# Editing a minibinder against a Microbacterium tetracyclin repressor-like protein

The target was the tetracyclin repressor-like C-terminal domain-containing protein from Microbacterium.

Target sequence: MLGRRTFSDEEQARAREWFEETLRAARDVHTIGERRASEGILLALDRWFIHRVRSVAGEDTNPLTELVLVVEAILADGVLREQPPIMYDRARSVLANPVGQHLTLTFDDVERLGGAFLDAIAERYSEPR

Starting binder: MSEEEEEEEREQEQILEKLLDMLVDILRNAPNPNSPSVVKLASGILEPIVRVVIELIERRERR

Modelled complex:
Amino acid sequence: MLGRRTFSDEEQARAREWFEETLRAARDVHTIGERRASEGILLALDRWFIHRVRSVAGEDTNPLTELVLVVEAILADGVLREQPPIMYDRARSVLANPVGQHLTLTFDDVERLGGAFLDAIAERYSEPR
Amino acid sequence: MSEEEEEEEREQEQILEKLLDMLVDILRNAPNPNSPSVVKLASGILEPIVRVVIELIERRERR
């Protein structure tokens, strides 16, 4: 319920297993569109970490903030937009989408951004030792 | 309810709607909905649906 600044190694391992298995299944299920499935998996990944405190993610371009921008695009009209206070720098982004582009996500995009997002969760939201 | 809380709740409802639409599409369009890949994909999408529903219920209990 309350905002979380950390997620345990176990929670993160379960999320990564879920992500890998769900994406693999989506690649095998040929009857739904790739863009629609890709969007759904990224929305789902965002909700796996629903309570994450945004200040831990920072305001620069990184996989955590890039997913926020991508989710906002999916929920609106599919167009990537800047969302202050996030400072979007295409050169630092995983997917390299220009601002104003209508997103056409692929499973390879999901794998790259989702993997980078989980790595960034491990980097910024892990419990101290 | 504050403006931020209203926007967050609206976003959760939008995400829920999109995930439910995807789940329906998976199940409607599968020639064999019992195949392991279809079951795994549907289950994978269902889990975050449940997380969003729980969050929405918990928000209502806080009010």
């Amino acid at each position: 319920m309350l905002g979380r600044r950390t997620f345990s190694d176990e929670e993160q391992a379960r999320a990564r297993e879920w992500f890998e298995e769900t994406l693999r299944a989506a690649r095998d299920v040929h009857t739904i569109g790739e863009r629609r499935a890709s969007e759904g998996i990224l929305l789902a990944l965002d909700r796996w970490f629903i309570h994450r405190v945004r200040s831990v993610a920072g305001e620069d371009t990184n996989p955590l903030t890039e997913l926020v921008l991508v989710v906002e695009a999916i929920l609106a009209d599919g167009v990537l937009r800047e969302q202050p206070p996030i400072m979007y720098d295409r050169a630092r982004s995983v997917l390299a989408n220009p601002v104003g582009q209508h997103l056409t996500l692929t499973f390879d995009d999901v794998e790259r951004l989702g993997g980078a997002f989980l790595d960034a969760i491990a980097e910024r939201y892990s419990e101290p030792r | 309810m504050s403006e931020e809380e209203e926007e967050e709740e609206r976003e959760q409802e939008q995400i829920l709607e999109k995930l439910l639409d995807m789940l329906v599409d998976i199940l409607r369009n599968a020639p064999n909905p019992n195949s392991p890949s279809v079951v795994k994909l549907a289950s994978g999408i269902l889990e975050p649906i449940v997380r969003v529903v729980i969050e929405l219920i918990e928000r209502r209990e806080r009010r």

Every structure and binding effect below was predicted computationally, and none was measured.

## 1. E55D and R59M

On binder helix 2, E55 rested against target I50 and hydrogen-bonded to target H51, while R59 grazed target M1. The predicted interaction was essentially unaffected, so the starting design remained the baseline. Both new residues only brushed target H51. The E55 contacts may have been dispensable, or offset by salt bridges that appeared elsewhere.

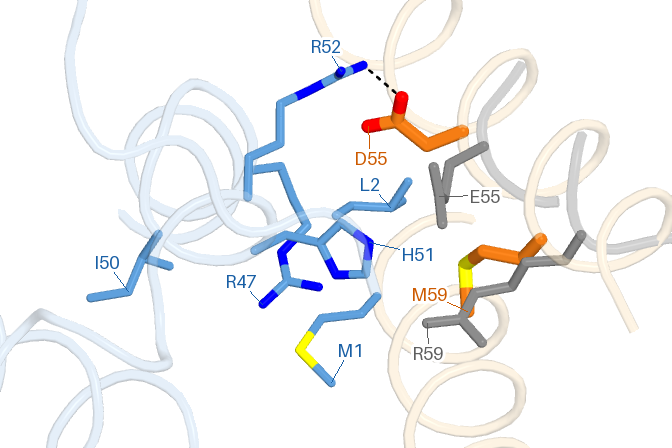
E55D and R59M near target M1, I50 and H51, with old side chains gray, new ones orange and target residues blue. These views use one predicted model apiece and draw its polar contacts as dashes; only those that persist from model to model count as bonds in the text.

## 2. K40R

Binder K40, on helix 2, lay against target E21 and A25 and formed a salt bridge with that glutamate. The edit made the binder bind about as well as before in the prediction, and was not kept. Arginine still touched target A25, but lost the bridge and approached positively charged target R24, suggesting that the bridge contributed little.

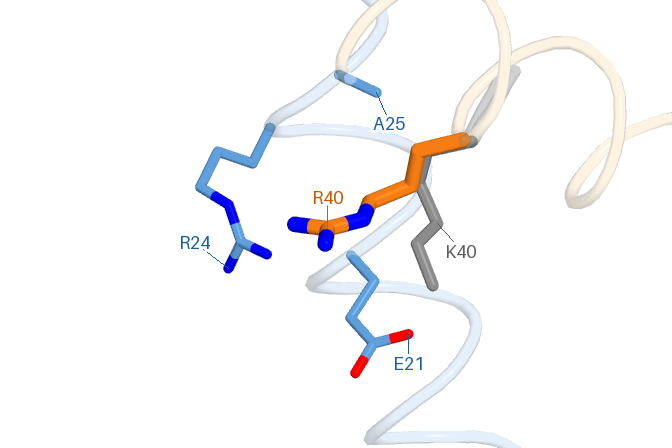
K40R beside target E21, R24 and A25.

## 3. G44N

Binder G44, on helix 2, made a backbone hydrogen bond to target W18. With G44N in place, predicted binding stayed level, and the baseline stood. Asparagine preserved that bond, packed against target W18 and T22, and hydrogen-bonded to the threonine. There was apparently room for a side chain, but little reward for adding this one.

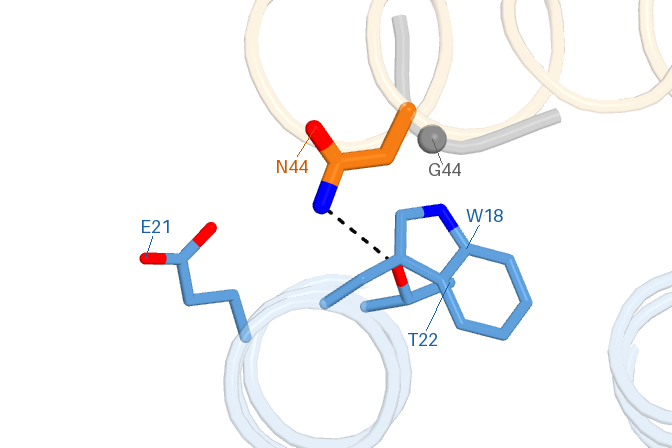
G44N beside target W18, E21 and T22.

## 4. I26L and A30F

Binder I26, on helix 1, sat against target I32, and A30, in the binder's loop, skimmed target T31. This candidate showed a loss of predicted affinity and was dropped. Both replacements kept the same partners, while binder M22 lost contact with target A37. Nearby packing may have been disturbed, though either edit could have been responsible.

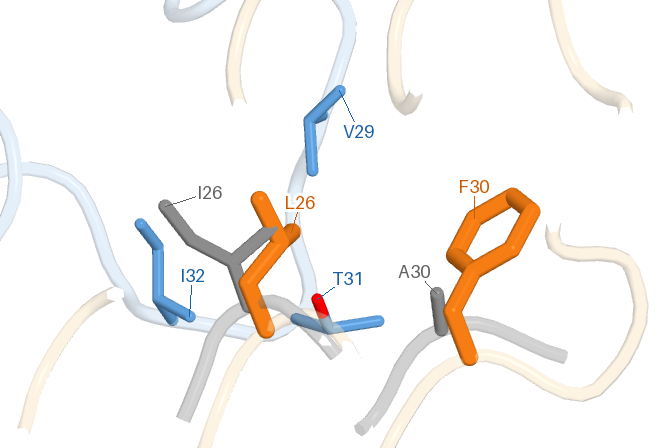
I26L and A30F near target V29, T31 and I32.

## 5. I45R and E47L

On binder helix 2, I45 had marginal contact with target G40, and E47 leaned on target W48. Compared with the baseline, this candidate was predicted to be a far weaker binder and was discarded. It had no reliable placement on the target, so its contacts could not be read. A charge replacing hydrophobic I45 might have disrupted packing, but neither edit was tested alone.

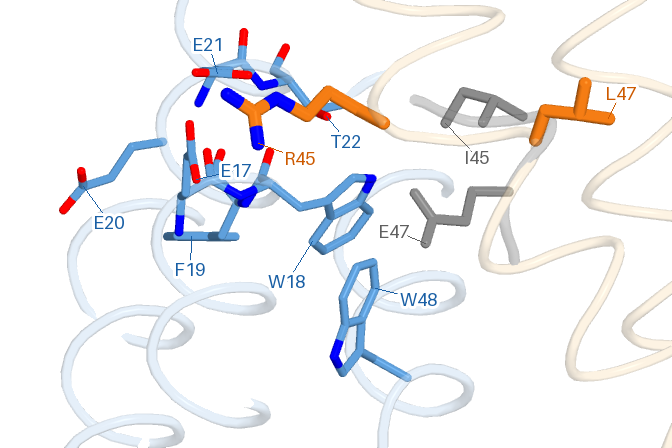
I45R and E47L laid onto the earlier design's pose, near target W18, T22 and W48.

## 6. N29K

Binder N29, at the end of helix 1, only just reached target T31. The predicted interaction benefited from the edit, and this candidate became the baseline. Lysine packed against target T31, although its charge came close to target R36. The longer side chain probably supplied enough contact to outweigh that repulsion.

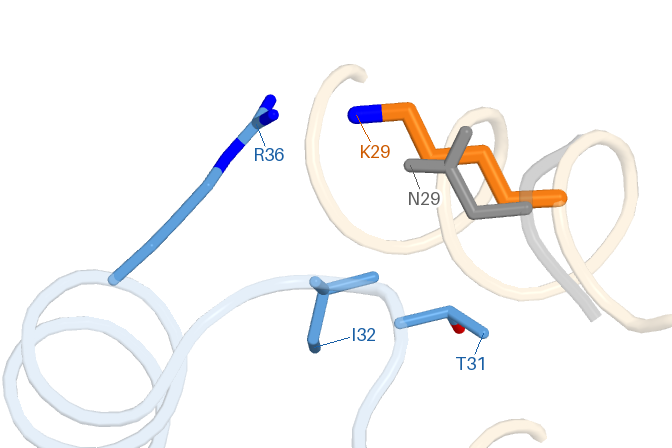
N29K beside target T31, I32 and R36.

## 7. E11R and E55F

Binder E11, on helix 1, touched target L75 near negatively charged target E72. Binder E55 contacted target I50 and H51, hydrogen-bonding to the latter. Together, the edits made little difference to predicted binding and were not carried forward.

Arginine formed a salt bridge with target E72 but approached target R47 and R54, perhaps trading one repulsion for another. Phenylalanine lay against target M1, I50 and H51 without the hydrogen bond.

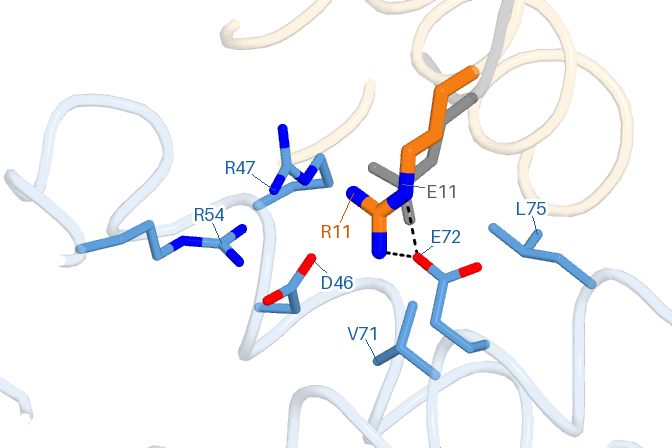
E11R among target R47, R54, E72 and L75.

## 8. E11F and P48F

Binder E11 sat by target E72 and L75, while P48, on helix 2, contacted target W18 and A44. With both edits in place, predicted binding fell sharply, and the baseline stood.

Binder F11 touched target V71 and L75, and F48 added target R47 and W48 to the proline's partners. Meanwhile, binder K18 lost target I74 and L75. One or both rings may have been too bulky for the helices to seat well.

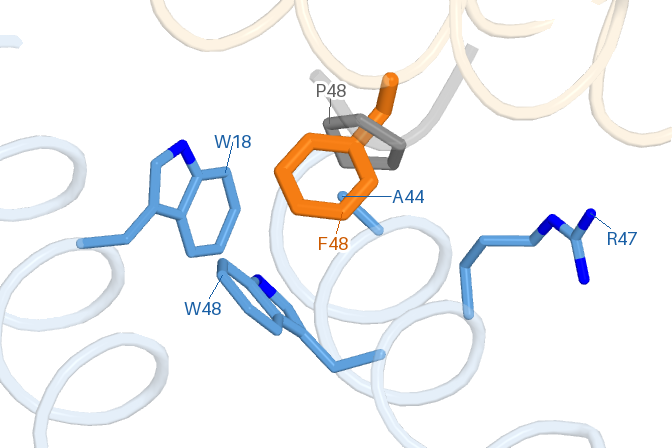
P48F among target W18, A44, R47 and W48.

## 9. I26F

Binder I26 made a hydrophobic contact with target I32. The edit brought a large loss of predicted affinity and was rejected. Phenylalanine reached both target V29 and I32, but distant contacts disappeared, including the hydrogen bond from binder Q14 to the backbone of target L75. Accommodating the ring plausibly shifted the whole binder.

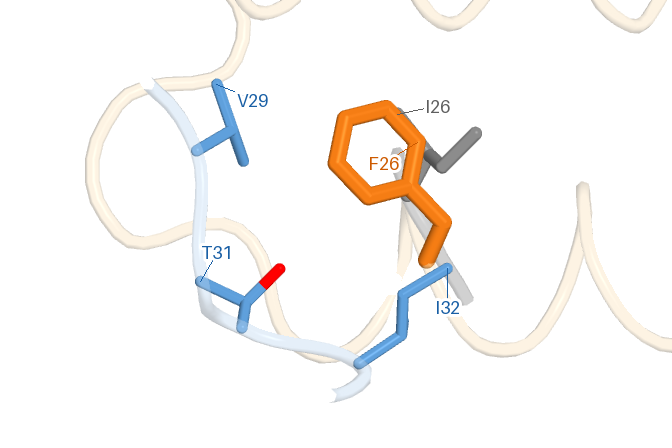
I26F beside target V29, T31 and I32.

## 10. V38F

Binder V38, early in helix 2, lightly touched target V29 in the baseline. The candidate was modelled as a much weaker binder, so valine stayed. Phenylalanine engaged target V29 no more closely, while binder M22 lost target I32 and binder P48 lost target W18. The extra bulk seemingly cost packing elsewhere, despite a new backbone hydrogen bond from binder K29 to target T31.

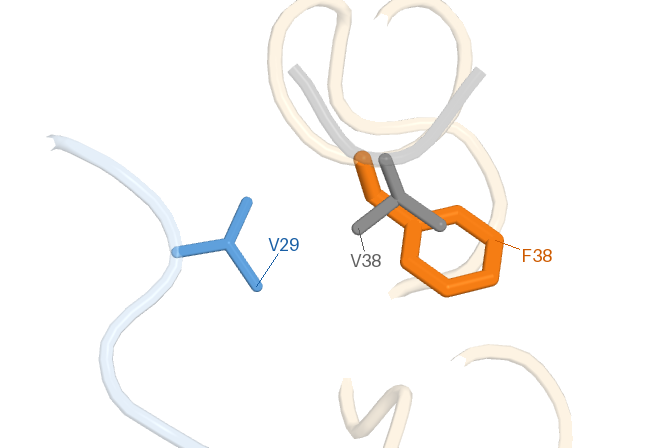
V38F beside target V29.

## 11. D21V

Binder D21, on helix 1, had a backbone hydrogen bond to target R36. The modelled interaction was about the same after the edit, which was not kept. Valine retained only a glancing contact with that arginine, so the bond was probably a minor contributor.

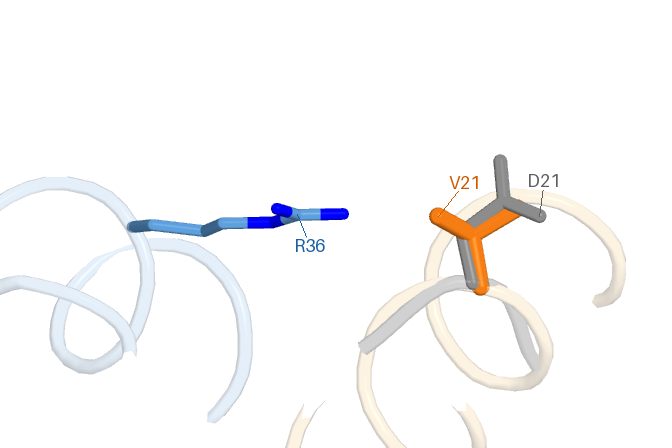
D21V beside target R36.

## 12. L19I and L41T

Binder L19, on helix 1, covered target G40, and L41, on helix 2, nestled against target A26 and V29. The pair made predicted binding far worse and was discarded.

Isoleucine moved onto target L43, which binder I15 and K18 no longer touched. Threonine hydrogen-bonded to the backbone of target A25 and A26 but lost target V29. Those polar bonds may have been poor substitutes for leucine's hydrophobic packing, although L19I could also have contributed.

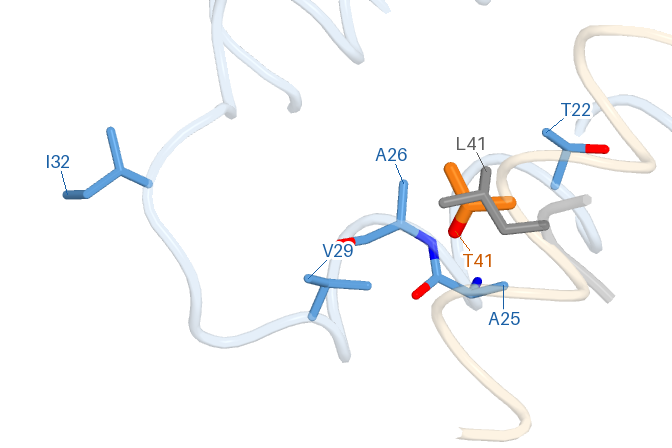
L41T near target A25, A26 and V29.

## 13. V38L and K40H

Binder V38 grazed target V29, while K40 touched target A25 and formed its salt bridge with target E21. With these edits in place, computed binding fell, and neither was kept. Leucine packed against target V29, but histidine lost the bridge and hardly reached target A25. Given the earlier V38F and K40R results, bulk at binder position 38 was a plausible but unproven cause.

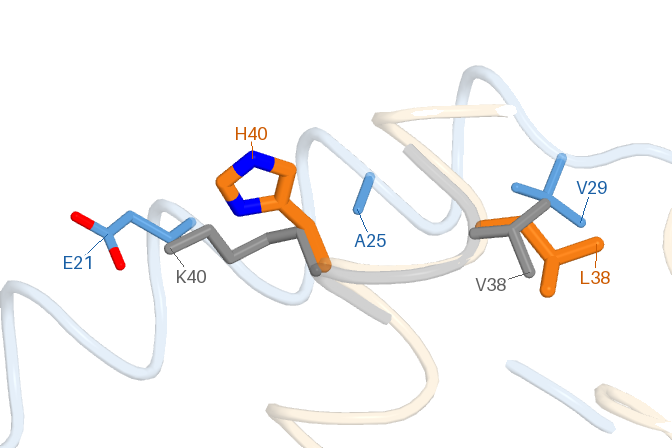
V38L and K40H near target E21, A25 and V29.

## 14. K40R

This edit recurred on the baseline carrying N29K, where binder K40 still contacted target E21 and A25. Predicted affinity came out roughly at parity, and lysine stayed. Arginine touched both partners this time, but again lacked the salt bridge and sat near target R24, reinforcing the inference that the bridge was optional.

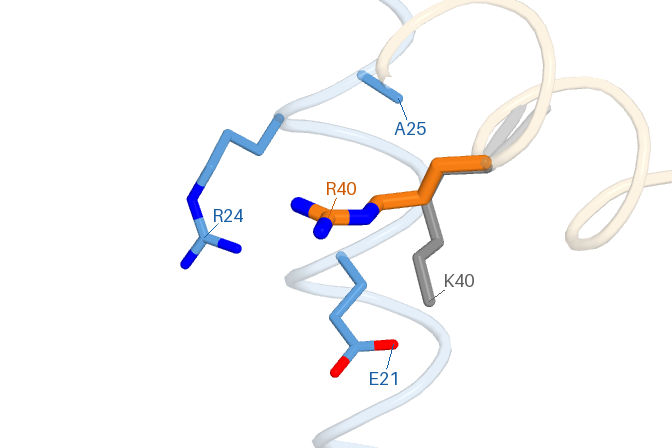
K40R with target E21, R24 and A25.

## 15. L41S

Binder L41 lay on the hydrophobic patch formed by target A26 and V29. Against the baseline, the candidate was expected to be a far weaker binder and was rejected. No dependable bound arrangement emerged. This single edit suggested that the patch needed a substantial nonpolar side chain, consistent with the candidate containing L41T.

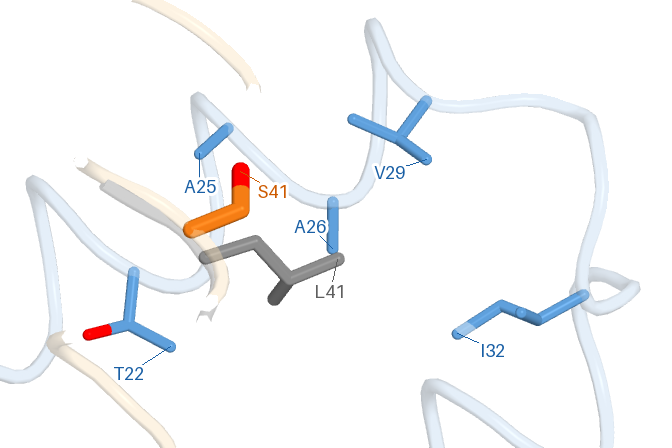
L41S laid onto the earlier design's pose, near target A25, A26 and V29.

## 16. K40T

Binder K40 offered both a charge to target E21 and packing against target E21 and A25. The predicted interaction was largely unaffected by the edit, leaving the baseline as it was. Threonine kept both packing contacts without the salt bridge, so neither length nor positive charge appeared necessary here.

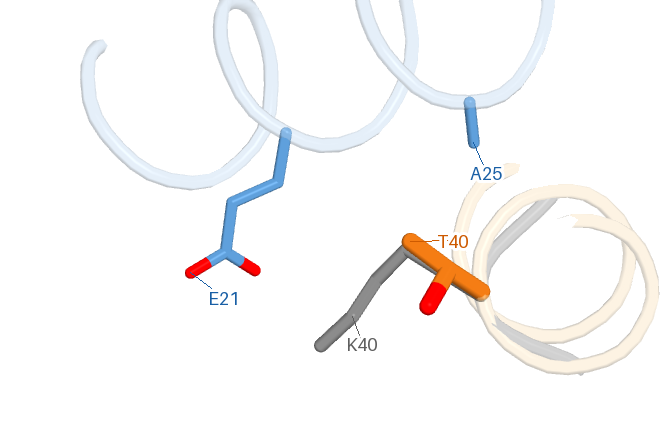
K40T beside target E21 and A25.

## 17. K18Y and P48L

Binder K18, on helix 1, stretched across target L43, I74 and L75, while P48 touched target W18 and A44. The edits made the design bind better in the prediction, and both joined N29K in the baseline.

Tyrosine lay along target R36, E39, G40 and L43, hydrogen-bonding to the glutamate and to the arginine's backbone. Leucine contacted target W18, A44, R47 and W48.

A flat ring probably suited the shallow surface over the target's glycine, and leucine generally supports a helix better than proline. Binder F48 had reached the same partners in a poorly faring candidate, so side-chain shape or the accompanying edit likely mattered. Neither edit could be credited alone.

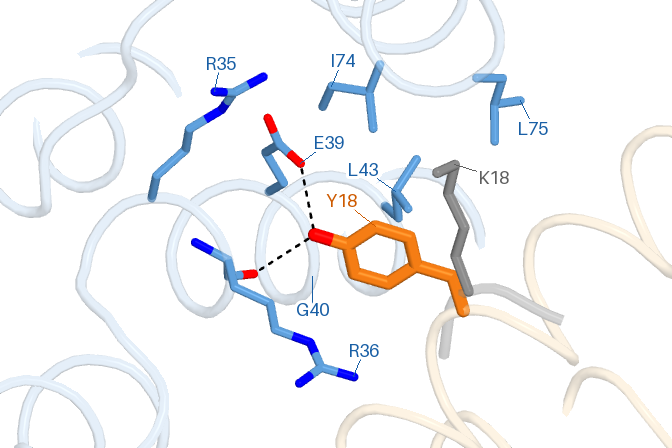
K18Y among target R36, E39, G40, L43, I74 and L75.

## 18. E11K

Binder E11 now formed a salt bridge with target R47 while remaining beside target E72 and L75. With E11K in place, predicted binding held level, and glutamate stayed. Lysine bridged to target E72 but faced target R47, which lost binder Q12 and paired with binder E8. With opposite target charges flanking this position, either sign apparently brought a similar compromise.

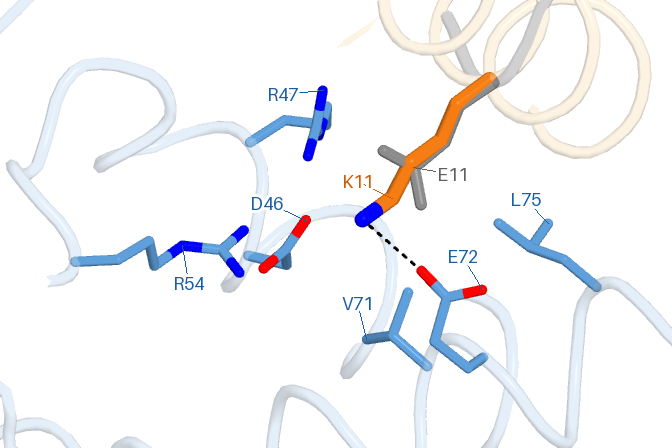
E11K among target R47, E72 and L75.

## 19. D25E

Binder D25, on helix 1, pressed against target R36 and formed a salt bridge with it. The edit gave a loss of predicted affinity and was not kept. Glutamate preserved the bridge and reached target I32, but binder D21 lost its hydrogen bond to target R36. Since D21V had shed that bond without an evident penalty, less favorable geometry of the longer side chain seemed the likelier explanation.

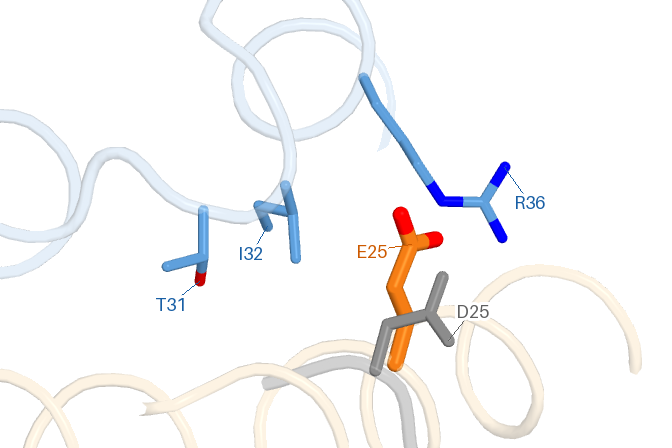
D25E beside target T31, I32 and R36.

## The best design and what the predictions favored

The best design was candidate 17, which carried K18Y, N29K and P48L and had a confidently predicted interface.

Final binder: MSEEEEEEEREQEQILEYLLDMLVDILRKAPNPNSPSVVKLASGILELIVRVVIELIERRERR

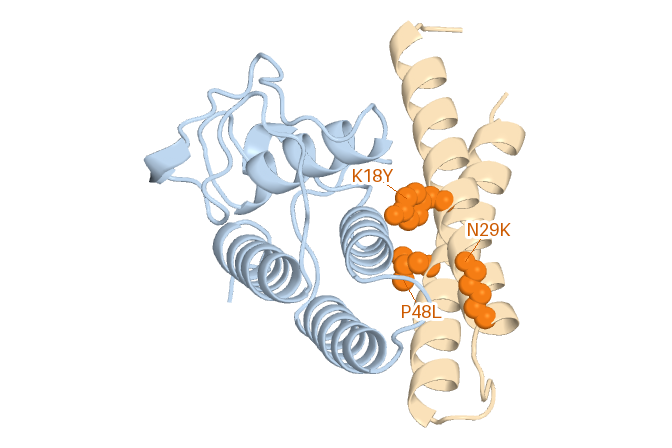
The final complex, with the target pale blue, the binder pale orange and the side chains changed by K18Y, N29K and P48L as orange spheres.

The predictions favored closely fitted aliphatic side chains against target A26, V29 and I32: leucine at binder position 41, isoleucine at 26 and valine at 38. Serine at 41, or phenylalanine at 26 or 38, was enough to cause a large predicted loss. Binder I15, L19 and M22 extended the hydrophobic face, though none was edited alone.

Around target T31 and R36, the predictions preferred lysine at binder position 29 and the short acid aspartate at 25. They also favored tyrosine at 18, lying over target G40, together with leucine at 48, against target W18 and W48.

Binder positions 11, 21, 40, 44, 55 and 59 each tolerated a substitution without a predicted gain, and rearranging salt bridges achieved little. The predictions argued against small polar residues at 41, extra bulk at 26 or 38, and the combinations I45R with E47L and E11F with P48F. Shape appeared to matter more than simply adding contacts.